Side-chain substitutions in a nanobody against bacterial acyl carrier protein

The target was a bacterial acyl carrier protein: MTELRETVRQFILANFLQGEDPSNLTDDTELKESGILDSLSTLKLVSFLEETFKVEFEANDLDAGNLASLASIEKLVRSKQK

The starting nanobody, numbered sequentially along its chain, was: QVQLVESGGGLVQPGGSLRLSCAASGITLSGYIAGWYRQAPGKQRELVARSLNSRITDYADSVKGRFTISRDNDKSTVYLQMNSLKPEDTAVYYCNIIPIFGPGSGGGESWGQGTQVTVSS

This is the structural model for those sequences.
């Protein structure tokens, strides 16, 4: 797991999954289907990603496929860092 | 103490326009997700528009293209520009803010008392 993914994983655990078994969040966890990300938690995640990785997103960057998993989020963030 | 005061509601004919304002005191608006909700008699409260910032906004399908949420962080004010109003838009409109990173990381939303919008000929 990359440093970027681990940073995102720790944010999700601390902010959306407090008190849950950390092993429930893996690289392949379906974040929207599991209920971890809804419309509000998505906005909070986006704010964290912008501040932490110094990137800016547009509304269409936040399509469900781009936020489906930790791996998808890393790919999205790296695409904005180029 | 956070306080939200909505204004700008009223009676308007179909096709008309209104601009709602929500003055927020006690906070710096840039640290918050801001939104407008509405509730018609006998219906559940529903999201109308929500703003993280000037680039990322979310609208109910029923208002897309007609309503625009905006904010002025210097004045701590959230706006809802409502154009092409329809009788179905009749409701009490509520302003809402949610801390992006609030105490306990999951709570702290605040609501205004609401402003009535009535669209009728």

All structures were modelled, and the effects on binding were estimated from them without experimental testing.

1. Predicted binding by the Gly31Glu/Gly102Ala variant surpassed that of the starting nanobody. Position 31, in CDR1, made no lasting contact in either form, while Ala102 in CDR3 came just within reach of target Lys44. Replacing glycines may have stiffened the loops, but the contacts explained little. This candidate became the working design.

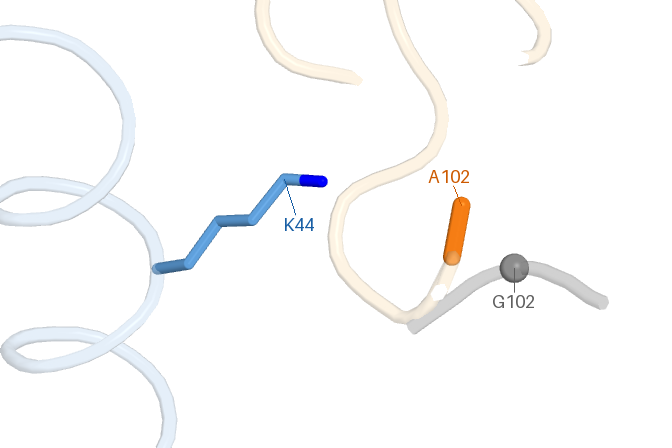
Gly102Ala beside target Lys44, with the old side chain in gray, the new in orange and the target in blue. Each close-up shows one of several predicted models, with close polar atoms joined by dashes; the text counts only contacts that most of the models share.

2. Adding Leu52Asp/Pro99Leu was expected to make binding far weaker. In CDR2, Leu52 had rested against target Leu43, Val46 and Ser47, whereas Pro99 in CDR3 only grazed target Lys44. The candidate could not be placed reliably on the target and was dropped. Burying a carboxylate against a largely nonpolar helix face was a plausible cause.

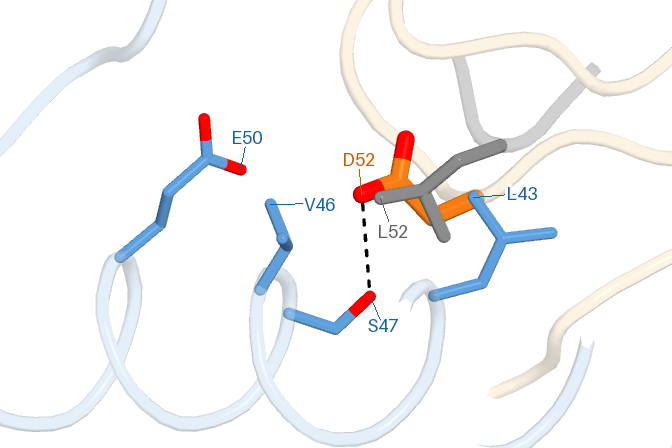
Leu52Asp with target Leu43, Val46, Ser47 and Glu50.

3. Upon Ile56Val/Ile98Ala, the complex was predicted to form less readily. In CDR2, Val56 kept target Phe57 but exchanged Leu62 for Val46, and in CDR3, Ala98 still met target Leu40. Both substitutions removed nonpolar surface, which probably outweighed a new backbone hydrogen bond between binder Arg55 and target Ala59. Both isoleucines stayed.

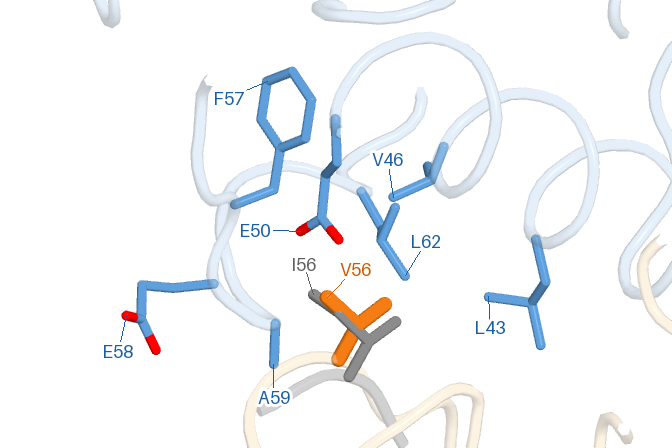
Ile56Val among target Val46, Phe57 and Leu62.

4. The modelled grip of the Ile33Leu/Leu52Met variant loosened. Ile33 in CDR1 had covered target Leu40 and Leu43, but leucine reached only Leu43. Binder Met52 kept target Val46 and Ser47 while losing Leu43. Both replacements were hydrophobic, suggesting that shape also mattered along this helix. Neither was retained.

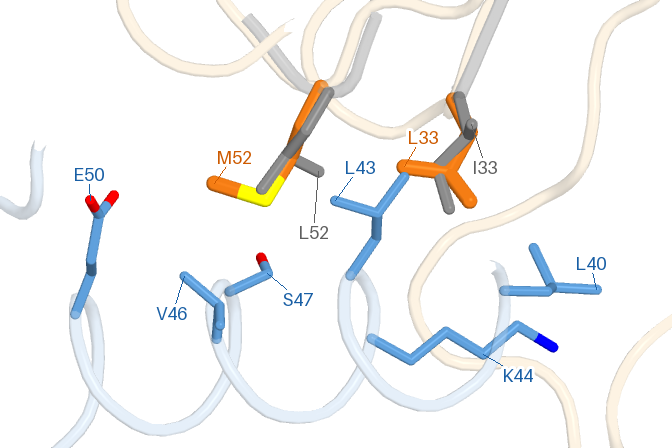
Ile33Leu and Leu52Met against target Leu40, Leu43, Val46 and Ser47.

5. Phe101Met/Ser105Ala gave a binder predicted to be on par with the working design. Within CDR3, position 101 lost a faint contact with target Ser47, and position 105 began to brush target Asn15 and Lys44. Only marginal contacts were exchanged, consistent with the neutral result, and the working design stood.

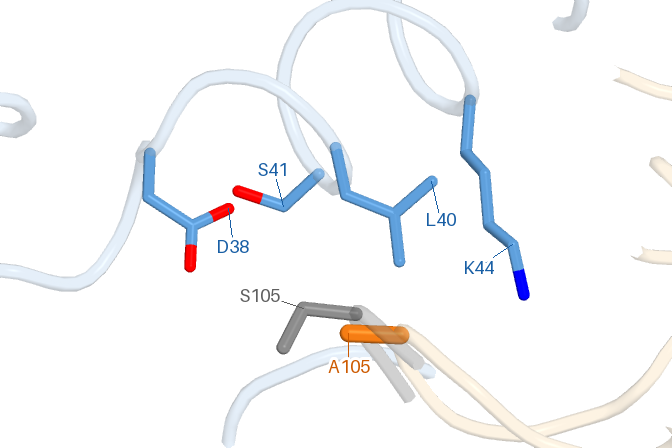
Ser105Ala near target Asp38, Leu40, Ser41 and Lys44.

6. Computed binding by the Ile56Leu/Gly106Phe variant trailed that of the working design. Binder Leu56 lay against target Glu58 instead of the nonpolar Phe57 and Leu62, and binder Leu52 lost target Val46. The new Phe106 ring merely skimmed target Lys44, apparently too little to repay the lost hydrophobic packing. The pair was discarded.

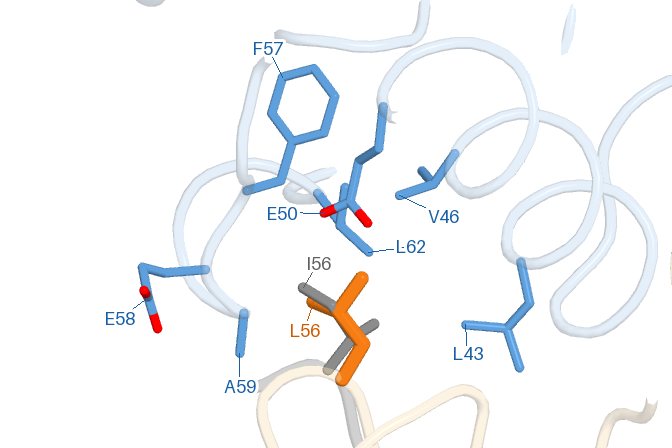
Ile56Leu with target Val46, Phe57, Glu58 and Leu62.

7. Adding Arg50Met/Gly106Arg was expected to tighten binding. Arg50 in CDR2 had hydrogen-bonded to target Ser39 and leaned on Leu43; methionine fitted against both and against Leu40. Binder Arg106 also reached target Leu40, where glycine had offered nothing. Binder Asp58 now bonded to target Ser39, while binder Ile33 and the Ser105 backbone engaged target Lys44. Fuller burial of target Leu40 may have helped, and both substitutions were carried forward.

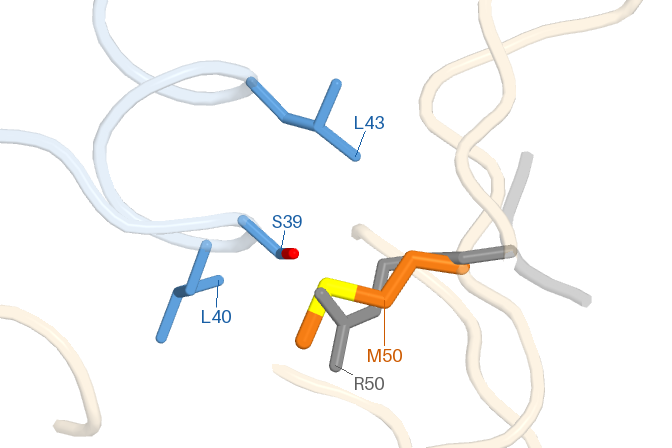
Arg50Met against target Ser39, Leu40 and Leu43.

8. With Arg55Asn/Pro99Gln, the complex was predicted to form far less readily. Arg55 in CDR2 had made a salt bridge with target Glu50, lain along Glu56 and hydrogen-bonded to the Phe57 backbone. The short, neutral asparagine managed only glancing contacts, and binder Ile56 lost target Glu58. Binder Gln99 grazed target Lys44 as proline had. The missing arginine seemed the likelier cause, although CDR3 may also have lost rigidity. Neither change was kept.

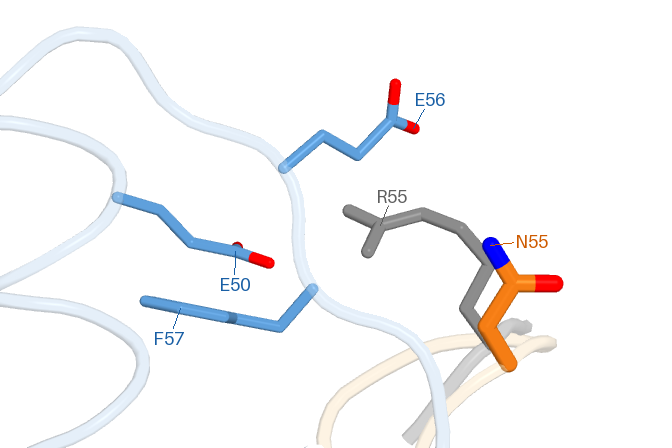
Arg55Asn facing target Glu50, Glu56 and Phe57.

9. The predicted grip of the Leu52Ile/Gly104Asn variant loosened greatly. Binder Ile52 retained target Leu43 and Ser47 but missed Val46, perhaps because isoleucine branches closer to the backbone. Binder Asn104 preserved glycine's backbone hydrogen bond to target Lys44. These modest changes did not fully explain so large a decline, and the candidate was set aside.

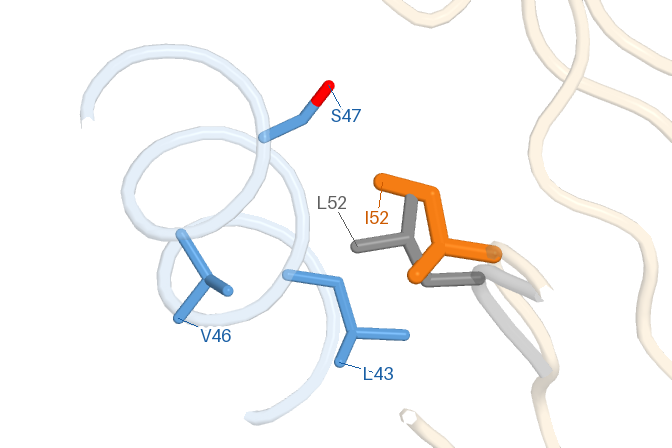
Leu52Ile beside target Leu43, Val46 and Ser47.

10. Asp58Val/Ser105Leu gave what was predicted to be a better binder than the working design. Position 58 in CDR2 traded its hydrogen bond to target Ser39 for nonpolar contact with Leu43. Binder Leu105 kept the backbone bond to target Lys44 and spread its side chain over Phe16, Leu40 and Ser41. The binder's Gly104 backbone gained a bond to target Asn15, although binder Ile56 lost target Glu58. Added hydrophobic burial was a reasonable explanation, and both substitutions were adopted.

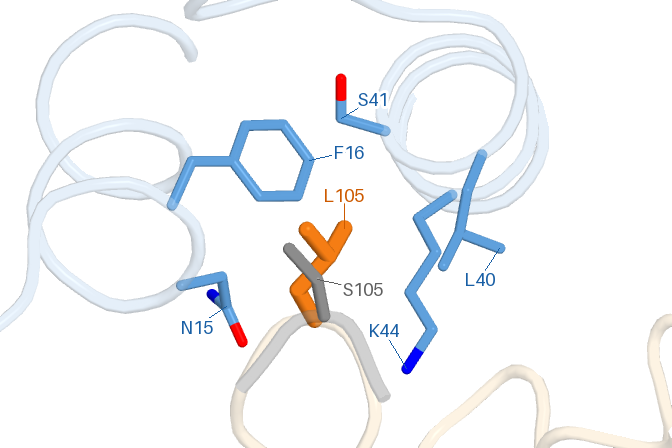
Ser105Leu among target Asn15, Phe16, Leu40, Ser41 and Lys44.

11. Modelled binding by the Ile56Tyr/Ile98Asp variant fell far behind that of the working design. Binder Tyr56 hydrogen-bonded to target Glu50 and the Phe57 backbone, and binder Asp98 formed a salt bridge with target Lys44. Yet the aspartate also put a charge against target Leu40, where isoleucine had sat. Binder Leu52 lost target Val46, and binder Ala102 lost a backbone bond to target Lys44. The new polar bonds presumably failed to cover the cost of shedding water and disturbing the fit. The pair was rejected.

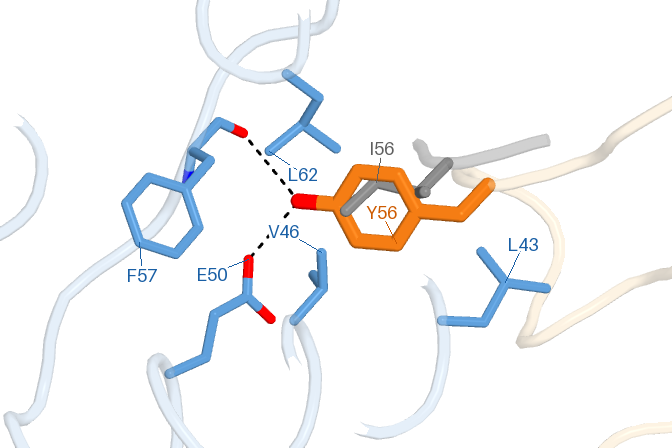
Ile56Tyr with target Val46, Glu50, Phe57 and Leu62.

12. Adding Ile98Val/Gly104Arg was expected to make binding tighter. Binder Val98 remained on target Leu40. Position 104 gave up its backbone bonds to target Asn15 and Lys44, and binder Ala102 also lost its bond to that lysine. In exchange, the binder's Pro103 backbone bonded to target Gln18, binder Leu105 settled against target Lys44, and binder Ile56 regained target Glu58. Since the arginine itself hardly met the target, a repositioned CDR3 may have been responsible. Both substitutions entered the working design.

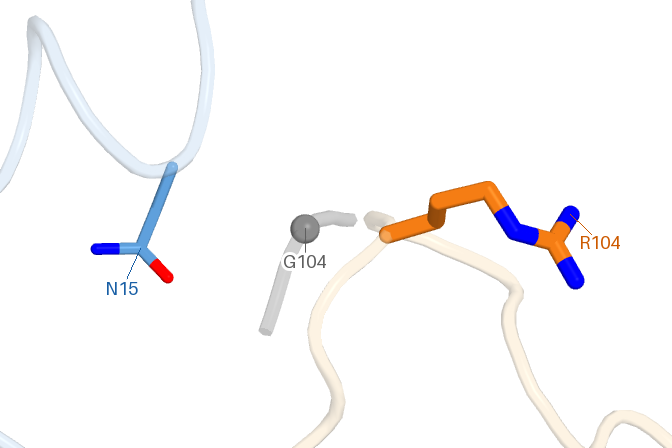
Gly104Arg near target Asn15.

13. Upon Ser51Gly/Phe101Asn/Leu105Ile, the complex was computed to form more readily. Binder position 51 stayed at the fringe of target Leu43, and binder Asn101 lost the ring's faint contacts with target Ser47 and Glu51. Binder Ile105 held target Phe16, Leu40 and the backbone bond to Lys44, but no longer pressed against Ser41 or Lys44. The contacts did not account for the gain. All three substitutions were kept.

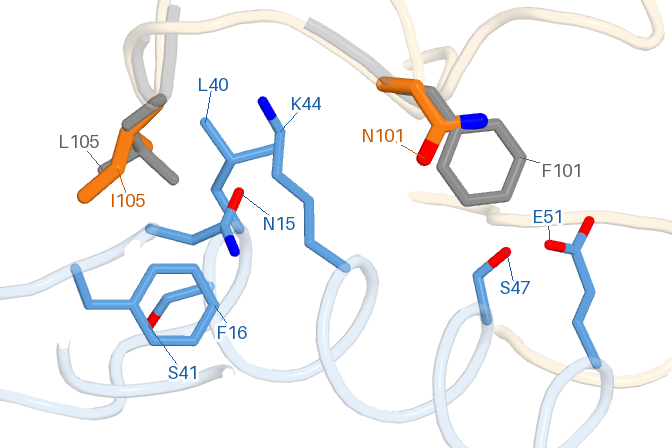
Leu105Ile and Phe101Asn with target Phe16, Leu40, Lys44, Ser47 and Glu51.

14. The grip of the Leu52Gln/Pro99Arg/Ile100Asp variant was predicted to loosen sharply. Binder Leu52 had covered target Leu43, Val46 and Ser47, the binder's Pro99 backbone had bonded to target Lys44, and binder Ile100 had been peripheral. No dependable arrangement of the complex emerged, so new contacts could not be assigned. A polar residue at position 52 was again suspect, and the candidate was abandoned.

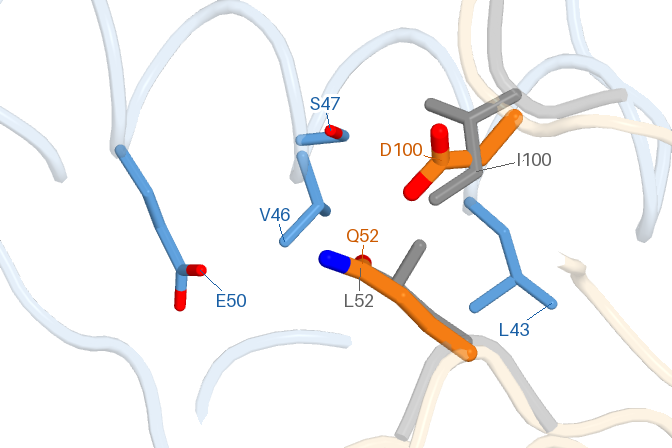
Leu52Gln and Ile100Asp with target Leu43, Val46, Ser47 and Glu50.

15. Leu52Phe/Asn53Tyr/Val98Thr gave a binder expected to be much poorer than the working design. Binder Phe52 kept only target Ser47, losing Leu43 and Val46, as though the ring could not occupy leucine's site. Position 53 remained at the edge of target Glu50, while binder Thr98 brought a hydroxyl to the contact with the nonpolar target Leu40. None was carried forward.

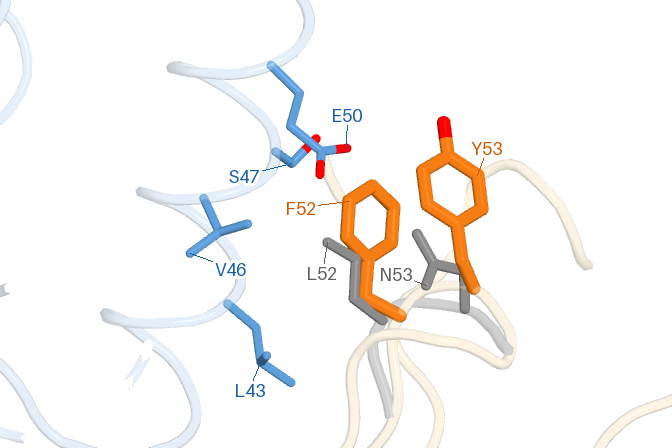
Leu52Phe and Asn53Tyr beside target Leu43, Val46, Ser47 and Glu50.

16. Predicted binding by the Val98Lys/Ile105Trp variant trailed that of the working design by a wide margin. Binder Trp105 left target Phe16, Leu40 and Lys44 for Asn15 and Gln18, hydrogen-bonding to the latter. Binder Lys98 set a charged side chain against target Leu40. The backbone bonds of binder Pro99 and Pro103 disappeared, as did binder Ile33's contact with target Lys44. Bulk, charge or both probably displaced CDR3, and the working design was unchanged.

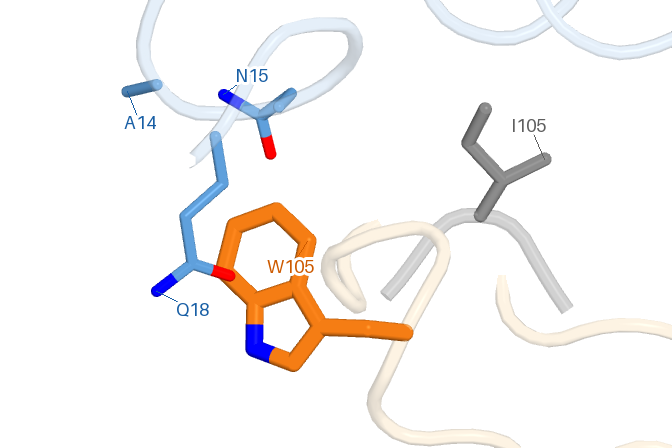
Ile105Trp near target Ala14, Asn15 and Gln18, with the old binder laid onto the new pose.

17. Adding Val98Thr/Pro99Tyr/Arg106Ser was expected to weaken binding. Binder Thr98 still met target Leu40, but binder Ser106 no longer reached it, and binder Tyr99 lacked proline's backbone bond to target Lys44. Binder Pro103 and Ile105 lost target Gln18 and Phe16, respectively. Losses spread along CDR3 suggested a change in the loop's shape. The substitutions were not retained.

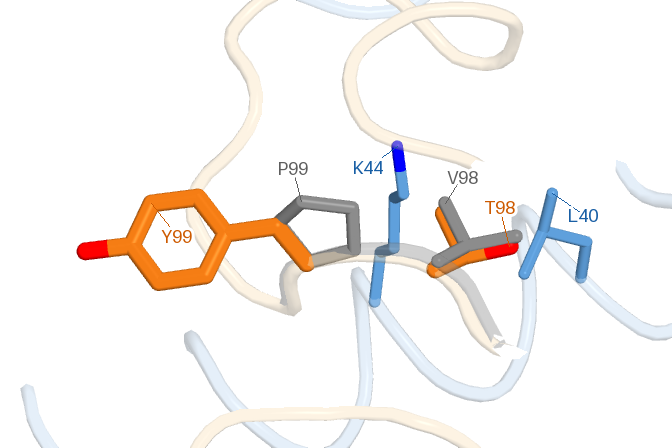
Val98Thr and Pro99Tyr beside target Leu40 and Lys44.

18. Upon Val58Asp/Arg106Gly, which restored two starting residues, the complex was predicted to form less readily. Binder Asp58 recovered its hydrogen bond to target Ser39, replacing valine's light contacts with Ser39, Leu43 and Leu62. Binder Gly106 scarcely reached target Leu40, and a backbone bond to target Lys44 shifted from binder Ile105 to Ile100. The recovered bond apparently could not offset the lost packing, so Val58 and Arg106 stayed in the binder.

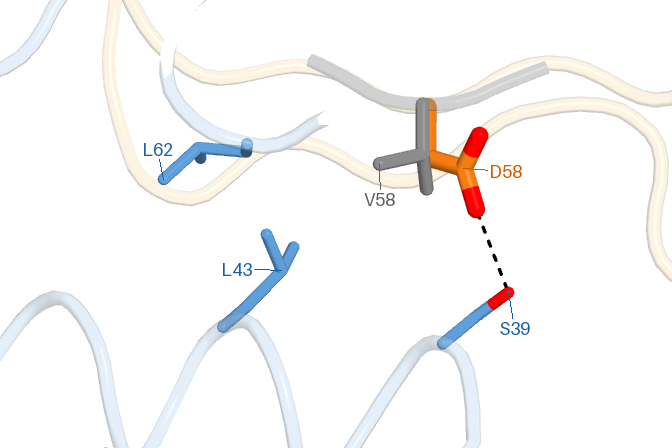
Val58Asp with target Ser39, Leu43 and Leu62.

19. The computed grip of the Leu52Met/Val98Pro variant loosened. Both new residues kept their predecessors' partners, but binder Ile105 came away from target Phe16 and Leu40, and binder Pro103 lost its bond to target Gln18. New contacts by binder Arg55, Ala102 and Pro103 did not appear to compensate. Proline may have redirected CDR3, although methionine could also have contributed. Neither was adopted.

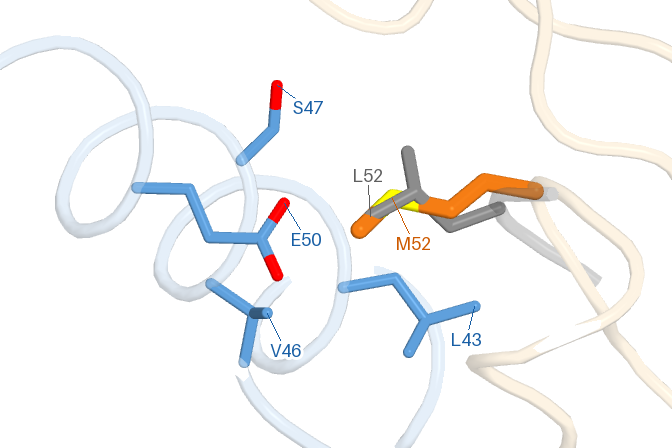
Leu52Met against target Leu43, Val46, Ser47 and Glu50.

Candidate 13 was the best design overall, with a confidently modelled interface and far better predicted binding than the starting nanobody. It carried Gly31Glu/Arg50Met/Ser51Gly/Asp58Val/Ile98Val/Phe101Asn/Gly102Ala/Gly104Arg/Ser105Ile/Gly106Arg.

Its sequence was: QVQLVESGGGLVQPGGSLRLSCAASGITLSEYIAGWYRQAPGKQRELVAMGLNSRITVYADSVKGRFTISRDNDKSTVYLQMNSLKPEDTAVYYCNIVPINAPRIRGGESWGQGTQVTVSS

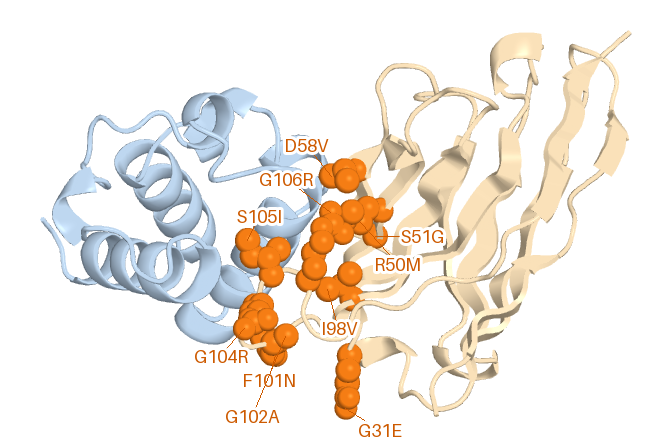
The final complex, with the target in pale blue, the binder in pale orange and the side chains that differ from the start as orange spheres.

Because substitutions always came in groups, preferences at single positions remained inferences. The predictions favored closely fitted, mostly aliphatic side chains over the target's nonpolar surface. Binder Ile33 and Met50 covered target Leu40 and Leu43, binder Leu52 spanned target Leu43, Val46 and Ser47, and binder Ile56 met target Val46, Phe57 and Leu62. Valine was favored over aspartate at nearby binder position 58. At the polar rim, binder Arg55 supplied the length and positive charge to engage target Glu50 and the Phe57 backbone.

In CDR3, the predictions favored valine or isoleucine at 98 and arginine at 106 against target Leu40, with isoleucine or leucine at 105 extending to target Phe16. The binder's Pro99, Pro103 and Ile105 backbones provided hydrogen bonds to target Lys44 and Gln18.

The predictions disfavored every candidate that replaced binder Leu52, Arg55, Ile56 or Pro99, even with a close chemical relative. The same held for charged or polar residues, alanine or proline at 98, and for tryptophan at 105. New hydrogen bonds and salt bridges did not rescue predicted binding when the nonpolar fit was disturbed.